Designing a Minibinder for Bacterial Serine Acetyltransferase

The surface to be covered on bacterial serine acetyltransferase, an enzyme of cysteine biosynthesis, lies near the start of the target chain. It consists of helical stretches and adjoining loops, where aliphatic and aromatic side chains mix with polar and charged ones.

Target sequence: MFGYSDILWDFRLLCRHTRWRPLQKVLVWLYDVAQFFGGGWISHEAEFSGKPCLPHGVRGVFISRYARVGKNCVIFQQVTIGSNLLPDSPGLGAPVIGDDCYLGAGAKIIGRVTVGHHARIGANCVVRESVPENGIAIAGAPVVTARETPNNRFYTRHRGRWQFFDDGRWIEERDAAVLERLNGSFP

Starting binder, a helical minibinder of 68 residues: MSLAEAVAELKVRYLAEHMDPDDEDDREEFRAFYRFLKSFSDFMNKFGFSSEVLRRLLEELEEMRGIR

Backbone model:
Amino acid sequence: MFGYSDILWDFRLLCRHTRWRPLQKVLVWLYDVAQFFGGGWISHEAEFSGKPCLPHGVRGVFISRYARVGKNCVIFQQVTIGSNLLPDSPGLGAPVIGDDCYLGAGAKIIGRVTVGHHARIGANCVVRESVPENGIAIAGAPVVTARETPNNRFYTRHRGRWQFFDDGRWIEERDAAVLERLNGSFP
Amino acid sequence: MSLAEAVAELKVRYLAEHMDPDDEDDREEFRAFYRFLKSFSDFMNKFGFSSEVLRRLLEELEEMRGIR
Repeated sequence: MFGYSDILWDFRLLCRHTRWRPLQKVLVWLYDVAQFFGGGWISHEAEFSGKPCLPHGVRGVFISRYARVGKNCVIFQQVTIGSNLLPDSPGLGAPVIGDDCYLGAGAKIIGRVTVGHHARIGANCVVRESVPENGIAIAGAPVVTARETPNNRFYTRHRGRWQFFDDGRWIEERDAAVLERLNGSFP
Repeated sequence: MSLAEAVAELKVRYLAEHMDPDDEDDREEFRAFYRFLKSFSDFMNKFGFSSEVLRRLLEELEEMRGIR
């Protein structure tokens, strides 16, 4: 099916190429509303050298007005290409992404970094330094620990009593130690 | 007439009155609008929402473009 992201791209171009300011403001507002429905936001002001491939649409994608993105990039869901606007930060600025880059789901590319041509950014990778041409940046291995008896129940308060969800039902919590901790933190 | 249709009509009138076919910036603005309106119309039709206003506006744009 002709995708929602394809229409949003054409809409973005319309916004950028409409030079009469009052009409442009209306179109940008409509464009931003449409993107909000799609669950993401790509600024009409961000510089793209060509149409990106969005395999899962705009969902969770956020791209700053100050970003620059090269040709033929693949941008998966939940990728952030964001500005650092902290004046006293060494990272003050916005990312520059080269041509033919592959940005894995959930990658965060923020501030004054350059991602070189043909780079590959792994899923959920937080890019903290510039990545060279042909470079591969991946997230580190998880830290795995264990807890002897974890309590993973989800608690909520209903009519003044704490209850947790178990096997499709809400069960009132009756353990005094658990109640003491919950009531201590959420009076 | 919906707000989107009203905005589209305003844009068509602006282009008809102000576009210089020899100016590259004007040609690019025309192309961007036509491309968007066509894409939007096709998308709406796939979901069963046809619009006579959009169809008419596309025909007007195609007449302006068909000389080029």

All structures and outcomes here are computed predictions, and none has been tested by experiment. Each variant makes one or two replacements in the working design, meaning the best binder so far, and is compared with it. The first working design is the starting binder, which the prediction cannot place on the target with confidence.

1. Problem: What does D25→A do in the binder's second helix? Solution: The variant ranks about the same and is not kept. Alanine removes a negative charge and generally suits a helix, but neither version has a reliable placement, so there are no contacts to compare.

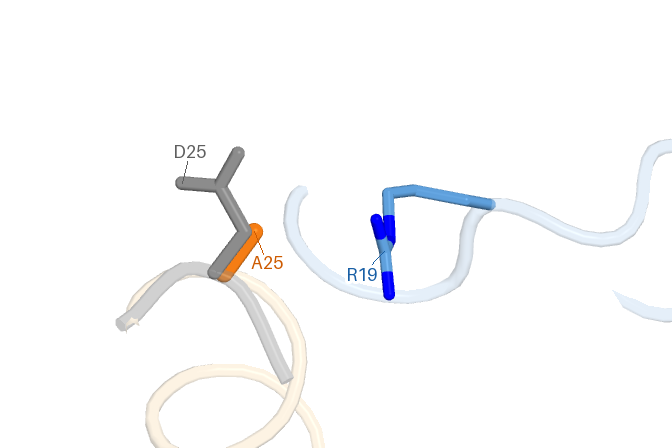
D25→A near target R19, with the old side chain in gray, the new one in orange and target residues in blue. Dashes in these pictures mark polar contacts in a single prediction; the text goes by what most predictions agree on, which may be fewer bonds.

2. Problem: How does the binder fare with Y14→F + E28→A, in its first and second helices? Solution: It ranks worse, and both replacements are dropped. One removes a hydroxyl from a ring and the other removes a carboxylate. The binding position remains uncertain, so contacts cannot explain the decline, and neither replacement can be singled out.

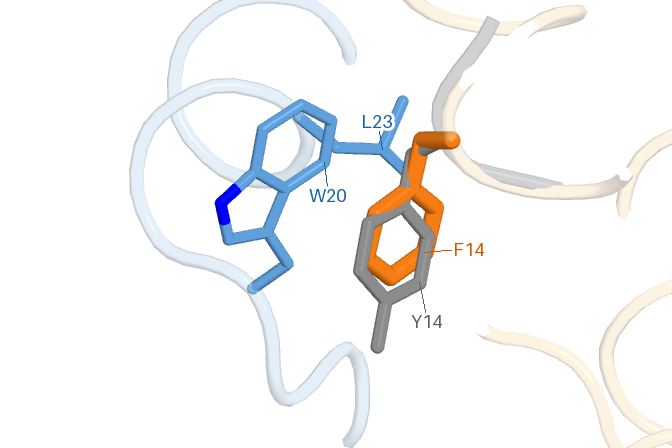
Y14→F beside target W20 and L23, with the two designs superimposed.

3. Problem: What follows from E28→Q alone, in the second helix? Solution: The prediction comes out roughly level, and E28 stays. Glutamine keeps the size of glutamate without its charge. With the binder still unplaced, this says little about what the position needs in a formed interface.

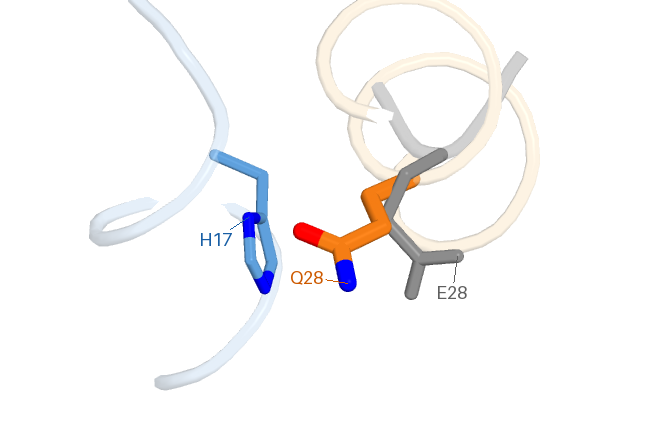
E28→Q near target H17.

4. Problem: What is the effect of L10→F in the first helix + E29→Q in the second? Solution: The variant scores below the working design and is set aside. It combines a bulkier hydrophobic side chain with the loss of an acid, but again no dependable complex emerges to show which matters.

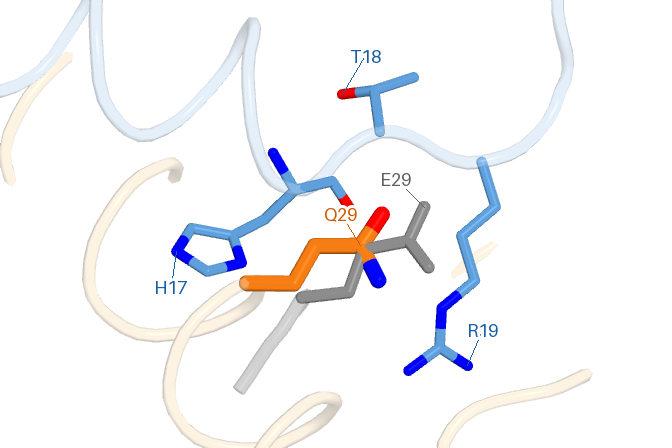
E29→Q near target H17, T18 and R19.

5. Problem: How does L3→F + Y14→H, both in the first helix, compare? Solution: This is a better predicted binder and becomes the working design. For the first time, the binder settles into a definite position. Its F3 rests against target V26 and L30, while its H14 lies against target W20. Phenylalanine offers a broad nonpolar face to the two aliphatic residues, and histidine offers a compact ring to the tryptophan. Either or both could be responsible.

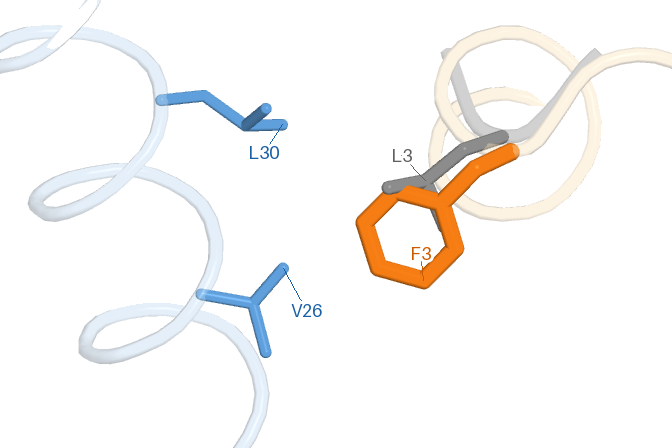
L3→F with target V26 and L30.

6. Problem: What happens with L10→R in the first helix + D26→A in the second? Solution: The variant ranks far worse, so the working design stands. Binder L10 packs against target W20, and binder D26 forms a salt bridge with target R19. The replacements put a charge at the hydrophobic contact and take one from the ion pair, and the placement becomes uncertain. This variant cannot separate their effects.

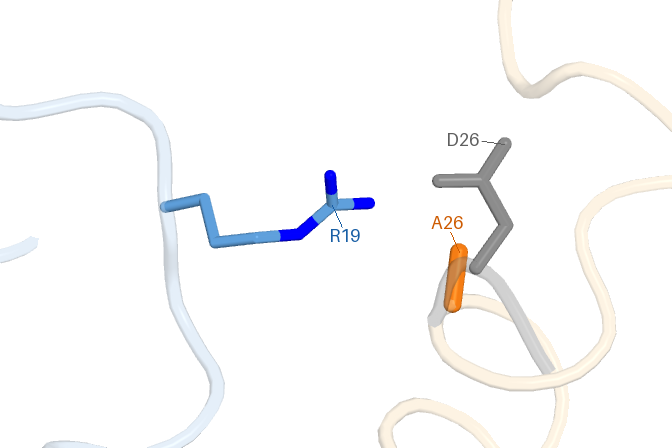
D26→A near target R19, with the two designs superimposed.

7. Problem: Where does V7→N in the first helix + F47→Y in the second leave the binder? Solution: It comes out far behind in the prediction, and neither is kept. Binder V7 nestles against target V26 and L27, whereas binder F47 has no consistent target contact. The variant has no reliable placement. A polar asparagine on that hydrophobic patch is the likelier cause, although tyrosine could also affect the binder's own packing.

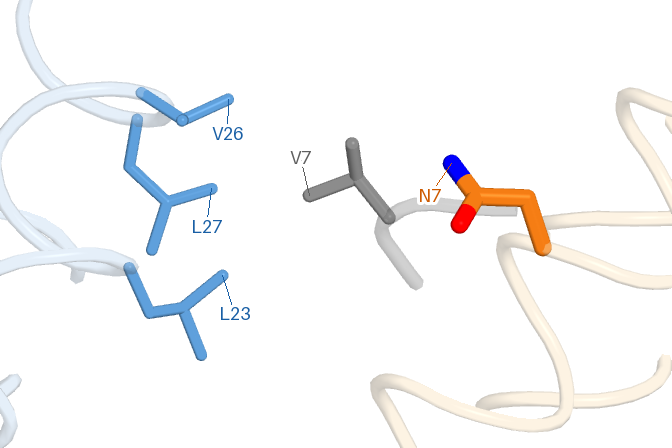
V7→N near target L23, V26 and L27, with the two designs superimposed.

8. Problem: What does the charge reversal E29→K do in the second helix? Solution: It is expected to hurt greatly and is discarded. Binder E29 lies along target H17 and T18 and makes a salt bridge with target R19. With lysine, the prediction no longer settles on a complex, plausibly because an attraction to the arginine becomes a repulsion.

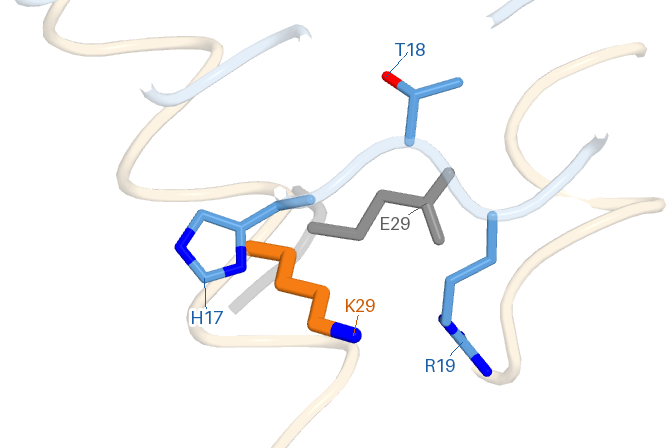
E29→K near target H17, T18 and R19, with the two designs superimposed.

9. Problem: How does F36→R + F43→N, both in the second helix, turn out? Solution: The variant is a much poorer predicted binder and is not carried forward. Binder F36 covers target D10, F11 and L14, and binder F43 sits against target I7. Once both rings are gone, the placement is unreliable. Arginine might pair with target D10, but these polar side chains probably cannot replace the nonpolar packing. Their separate costs are unknown.

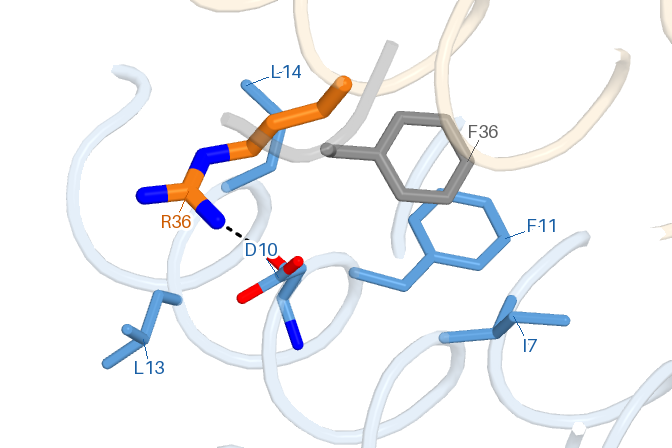
F36→R near target I7, D10, F11, L13 and L14.

10. Problem: What comes of S39→R in the second helix? Solution: The variant scores above the working design and takes its place. Binder S39 makes a hydrogen bond to target D10. Arginine forms a salt bridge there instead and also reaches target F2. Its charge and length appear to suit this spot, enough to outweigh any repulsion from the nearby target K51.

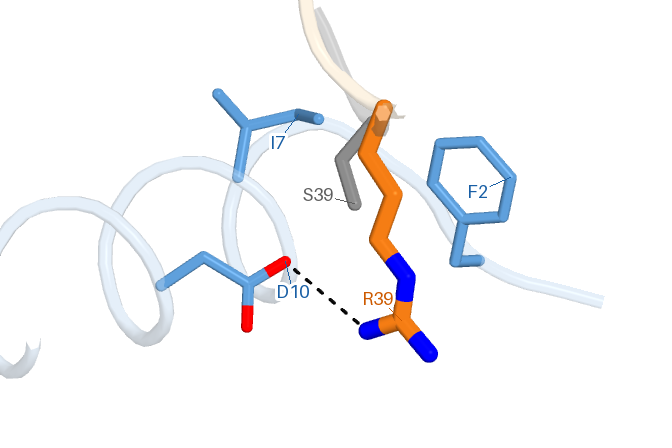
S39→R with target F2, I7 and D10.

11. Problem: What is the result of exchanging rings with F40→H in the second helix? Solution: The variant ranks far worse, and F40 stays. The phenylalanine only grazes target I7, yet with histidine the binder has no definite position. So light a contact does not explain so large a drop. The nonpolar ring may also support the binder's own fold.

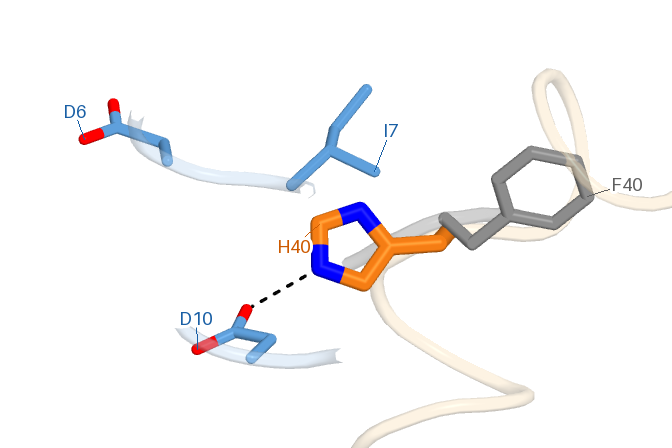
F40→H near target D6, I7 and D10.

12. Problem: How does D42→A in the second helix + L57→V in the third perform? Solution: It comes out ahead in the prediction, and both replacements are kept. Binder D42 has no lasting target contact, while A42 brushes target F2. Position 57 makes no consistent contact as either leucine or valine. Removing a charge near an aromatic ring could help, but the contacts change too little to explain the gain or assign it.

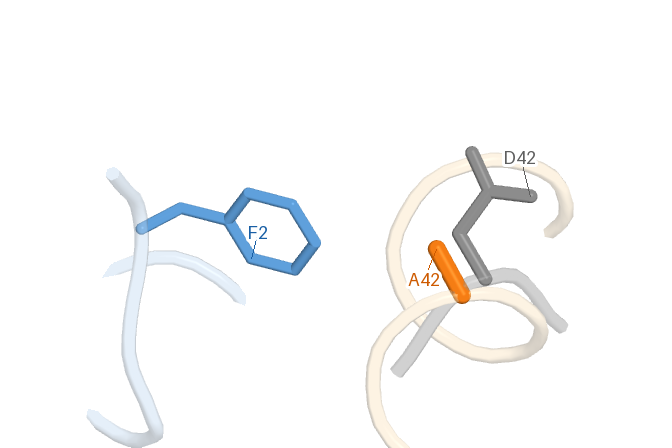
D42→A beside target F2.

13. Problem: What does the hydrophobic replacement E29→L do in the second helix? Solution: The variant scores far below the working design and is dropped. Leucine might pack against target H17 and T18 as glutamate does, but it cannot form the salt bridge to target R19, and the placement becomes uncertain. Lysine and leucine both fall far behind, and the earlier pair containing glutamine also ranks worse, which suggests that the negative charge itself matters.

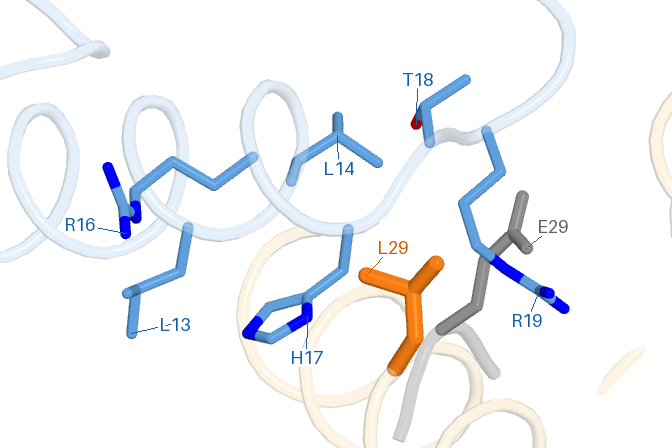
E29→L near target L14, H17, T18 and R19, with the two designs superimposed.

14. Problem: How does the binder respond to K11→E in its first helix? Solution: It is a much poorer predicted binder, so the replacement is not kept. Binder K11 packs against target L14 and L23 and donates a hydrogen bond to target T18. Glutamate retains only the L23 contact, and binder L10 loses target W20. There are gains elsewhere: binder D23 forms a salt bridge with target R19, binder E29 makes a hydrogen bond to that arginine's backbone, and binder A32 meets target L14. These do not compensate, perhaps because a carboxylate is costly to bury beside leucines.

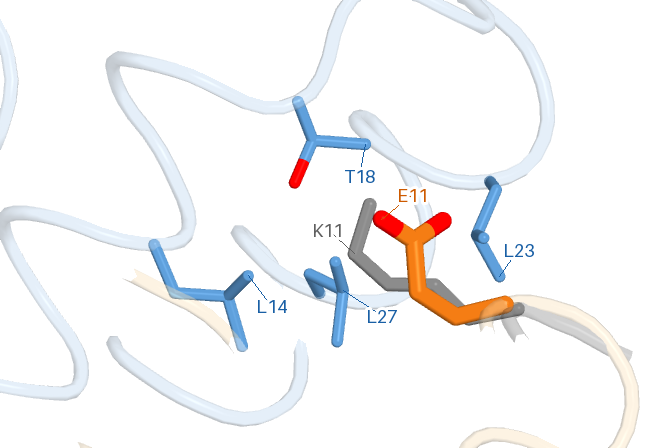
K11→E with target L14, T18, L23 and L27.

15. Problem: What happens with D26→S in the second helix? Solution: The variant ranks better and becomes the working design. Serine gives up the salt bridge to target R19 and touches it only lightly. However, binder D23, in a loop, now makes a salt bridge to that arginine, and binder E29 gains a hydrogen bond to its backbone. Removing one of several crowded acids may let the others fit better. The charge at position 26 thus seems dispensable, which casts suspicion on L10→R in variant 6, though alanine is never tested alone.

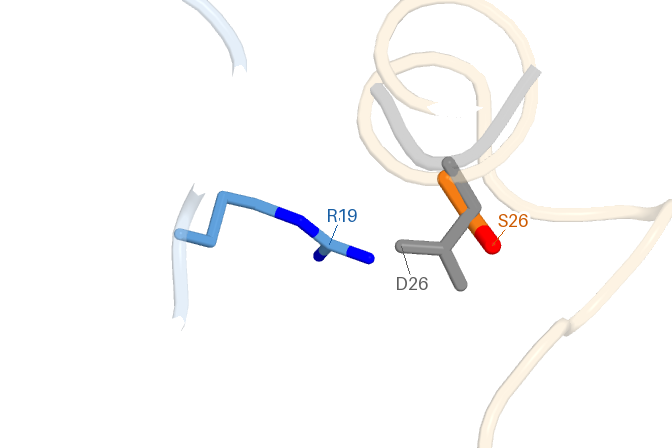
D26→S beside target R19.

16. Problem: What is the effect of K11→H in the first helix? Solution: It is expected to help and is carried forward. Histidine packs against target T18 and L23, giving up lysine's hydrogen bond to T18 and its contact with target L14. Elsewhere, binder S26 gains a hydrogen bond to target R19, and binder R39 adds packing against target D10. Binder V7 loses target L27, and binder E29 loses its hydrogen bond to the target backbone. A compact, mostly neutral ring may suit this partly nonpolar site better than either charged residue, although so many shifts leave the cause uncertain.

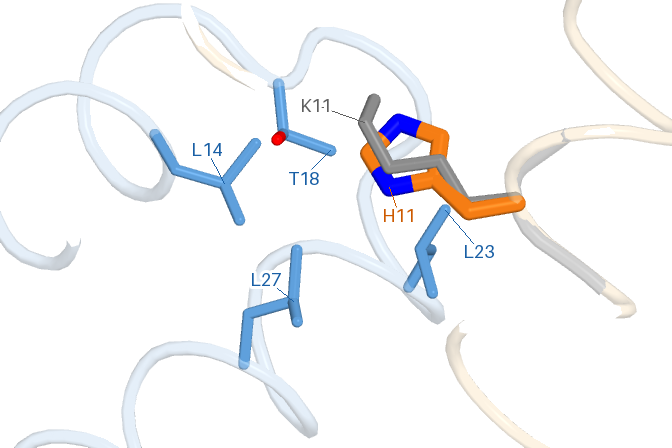
K11→H with target L14, T18, L23 and L27.

17. Problem: What does the larger ring of F3→W do in the first helix? Solution: The variant comes out behind in the prediction, and F3 stays. Phenylalanine packs against target V26 and L30, while tryptophan only skims V26. The bigger ring probably cannot lie as closely against this patch, so added bulk yields less contact.

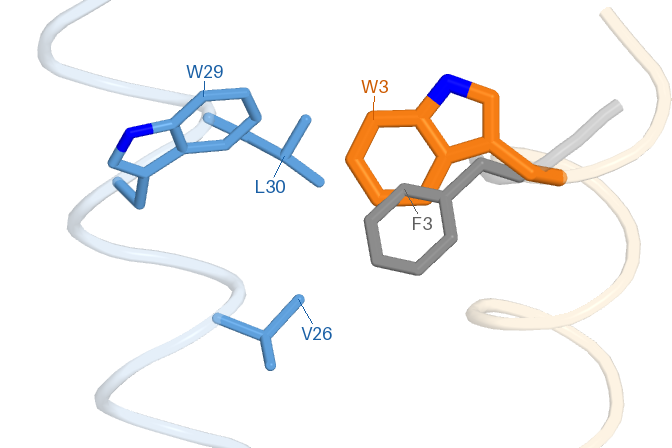
F3→W near target V26, W29 and L30.

The best design overall is variant 16, which carries L3→F + K11→H + Y14→H + D26→S + S39→R + D42→A + L57→V. It ranks far better than the starting binder, and its interface is predicted with confidence.

Final sequence: MSFAEAVAELHVRHLAEHMDPDDEDSREEFRAFYRFLKRFSAFMNKFGFSSEVLRRVLEELEEMRGIR

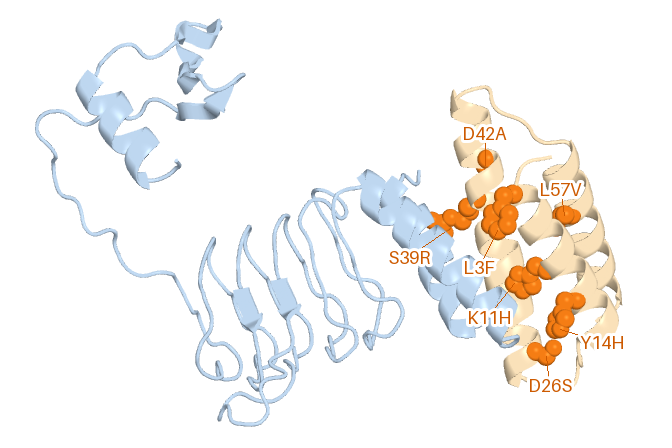
The whole final complex, with the target in pale blue, the binder in pale orange and side chains that differ from the start as orange spheres.

Against this target, the predictions favor hydrophobic packing from two helices, flanked by complementary charges. On the binder's first helix, they favor phenylalanine at position 3 for target V26 and L30, a small nonpolar residue at 7 for target V26, and histidine at 11 for target T18 and L23. Binder L10 and H14 together cover target W20. On the second helix, the favored design keeps phenylalanines at 33, 36, 40 and 43, over a strip that includes target F2, I7, F11 and L14, while binder E28 and A32 rest against target H17. Several of these preferences rest on paired replacements or modelled contacts alone.

Around target R19, the predictions favor glutamate at binder position 29, supported by aspartate at 23 and a small, neutral serine at 26. At target D10, they favor arginine at binder position 39, alongside the existing salt bridge from binder R35. They disfavor losing the acid at binder position 29, adding one at 11, enlarging the ring at 3, and putting polar side chains in the hydrophobic positions, even one as lightly engaged as 40.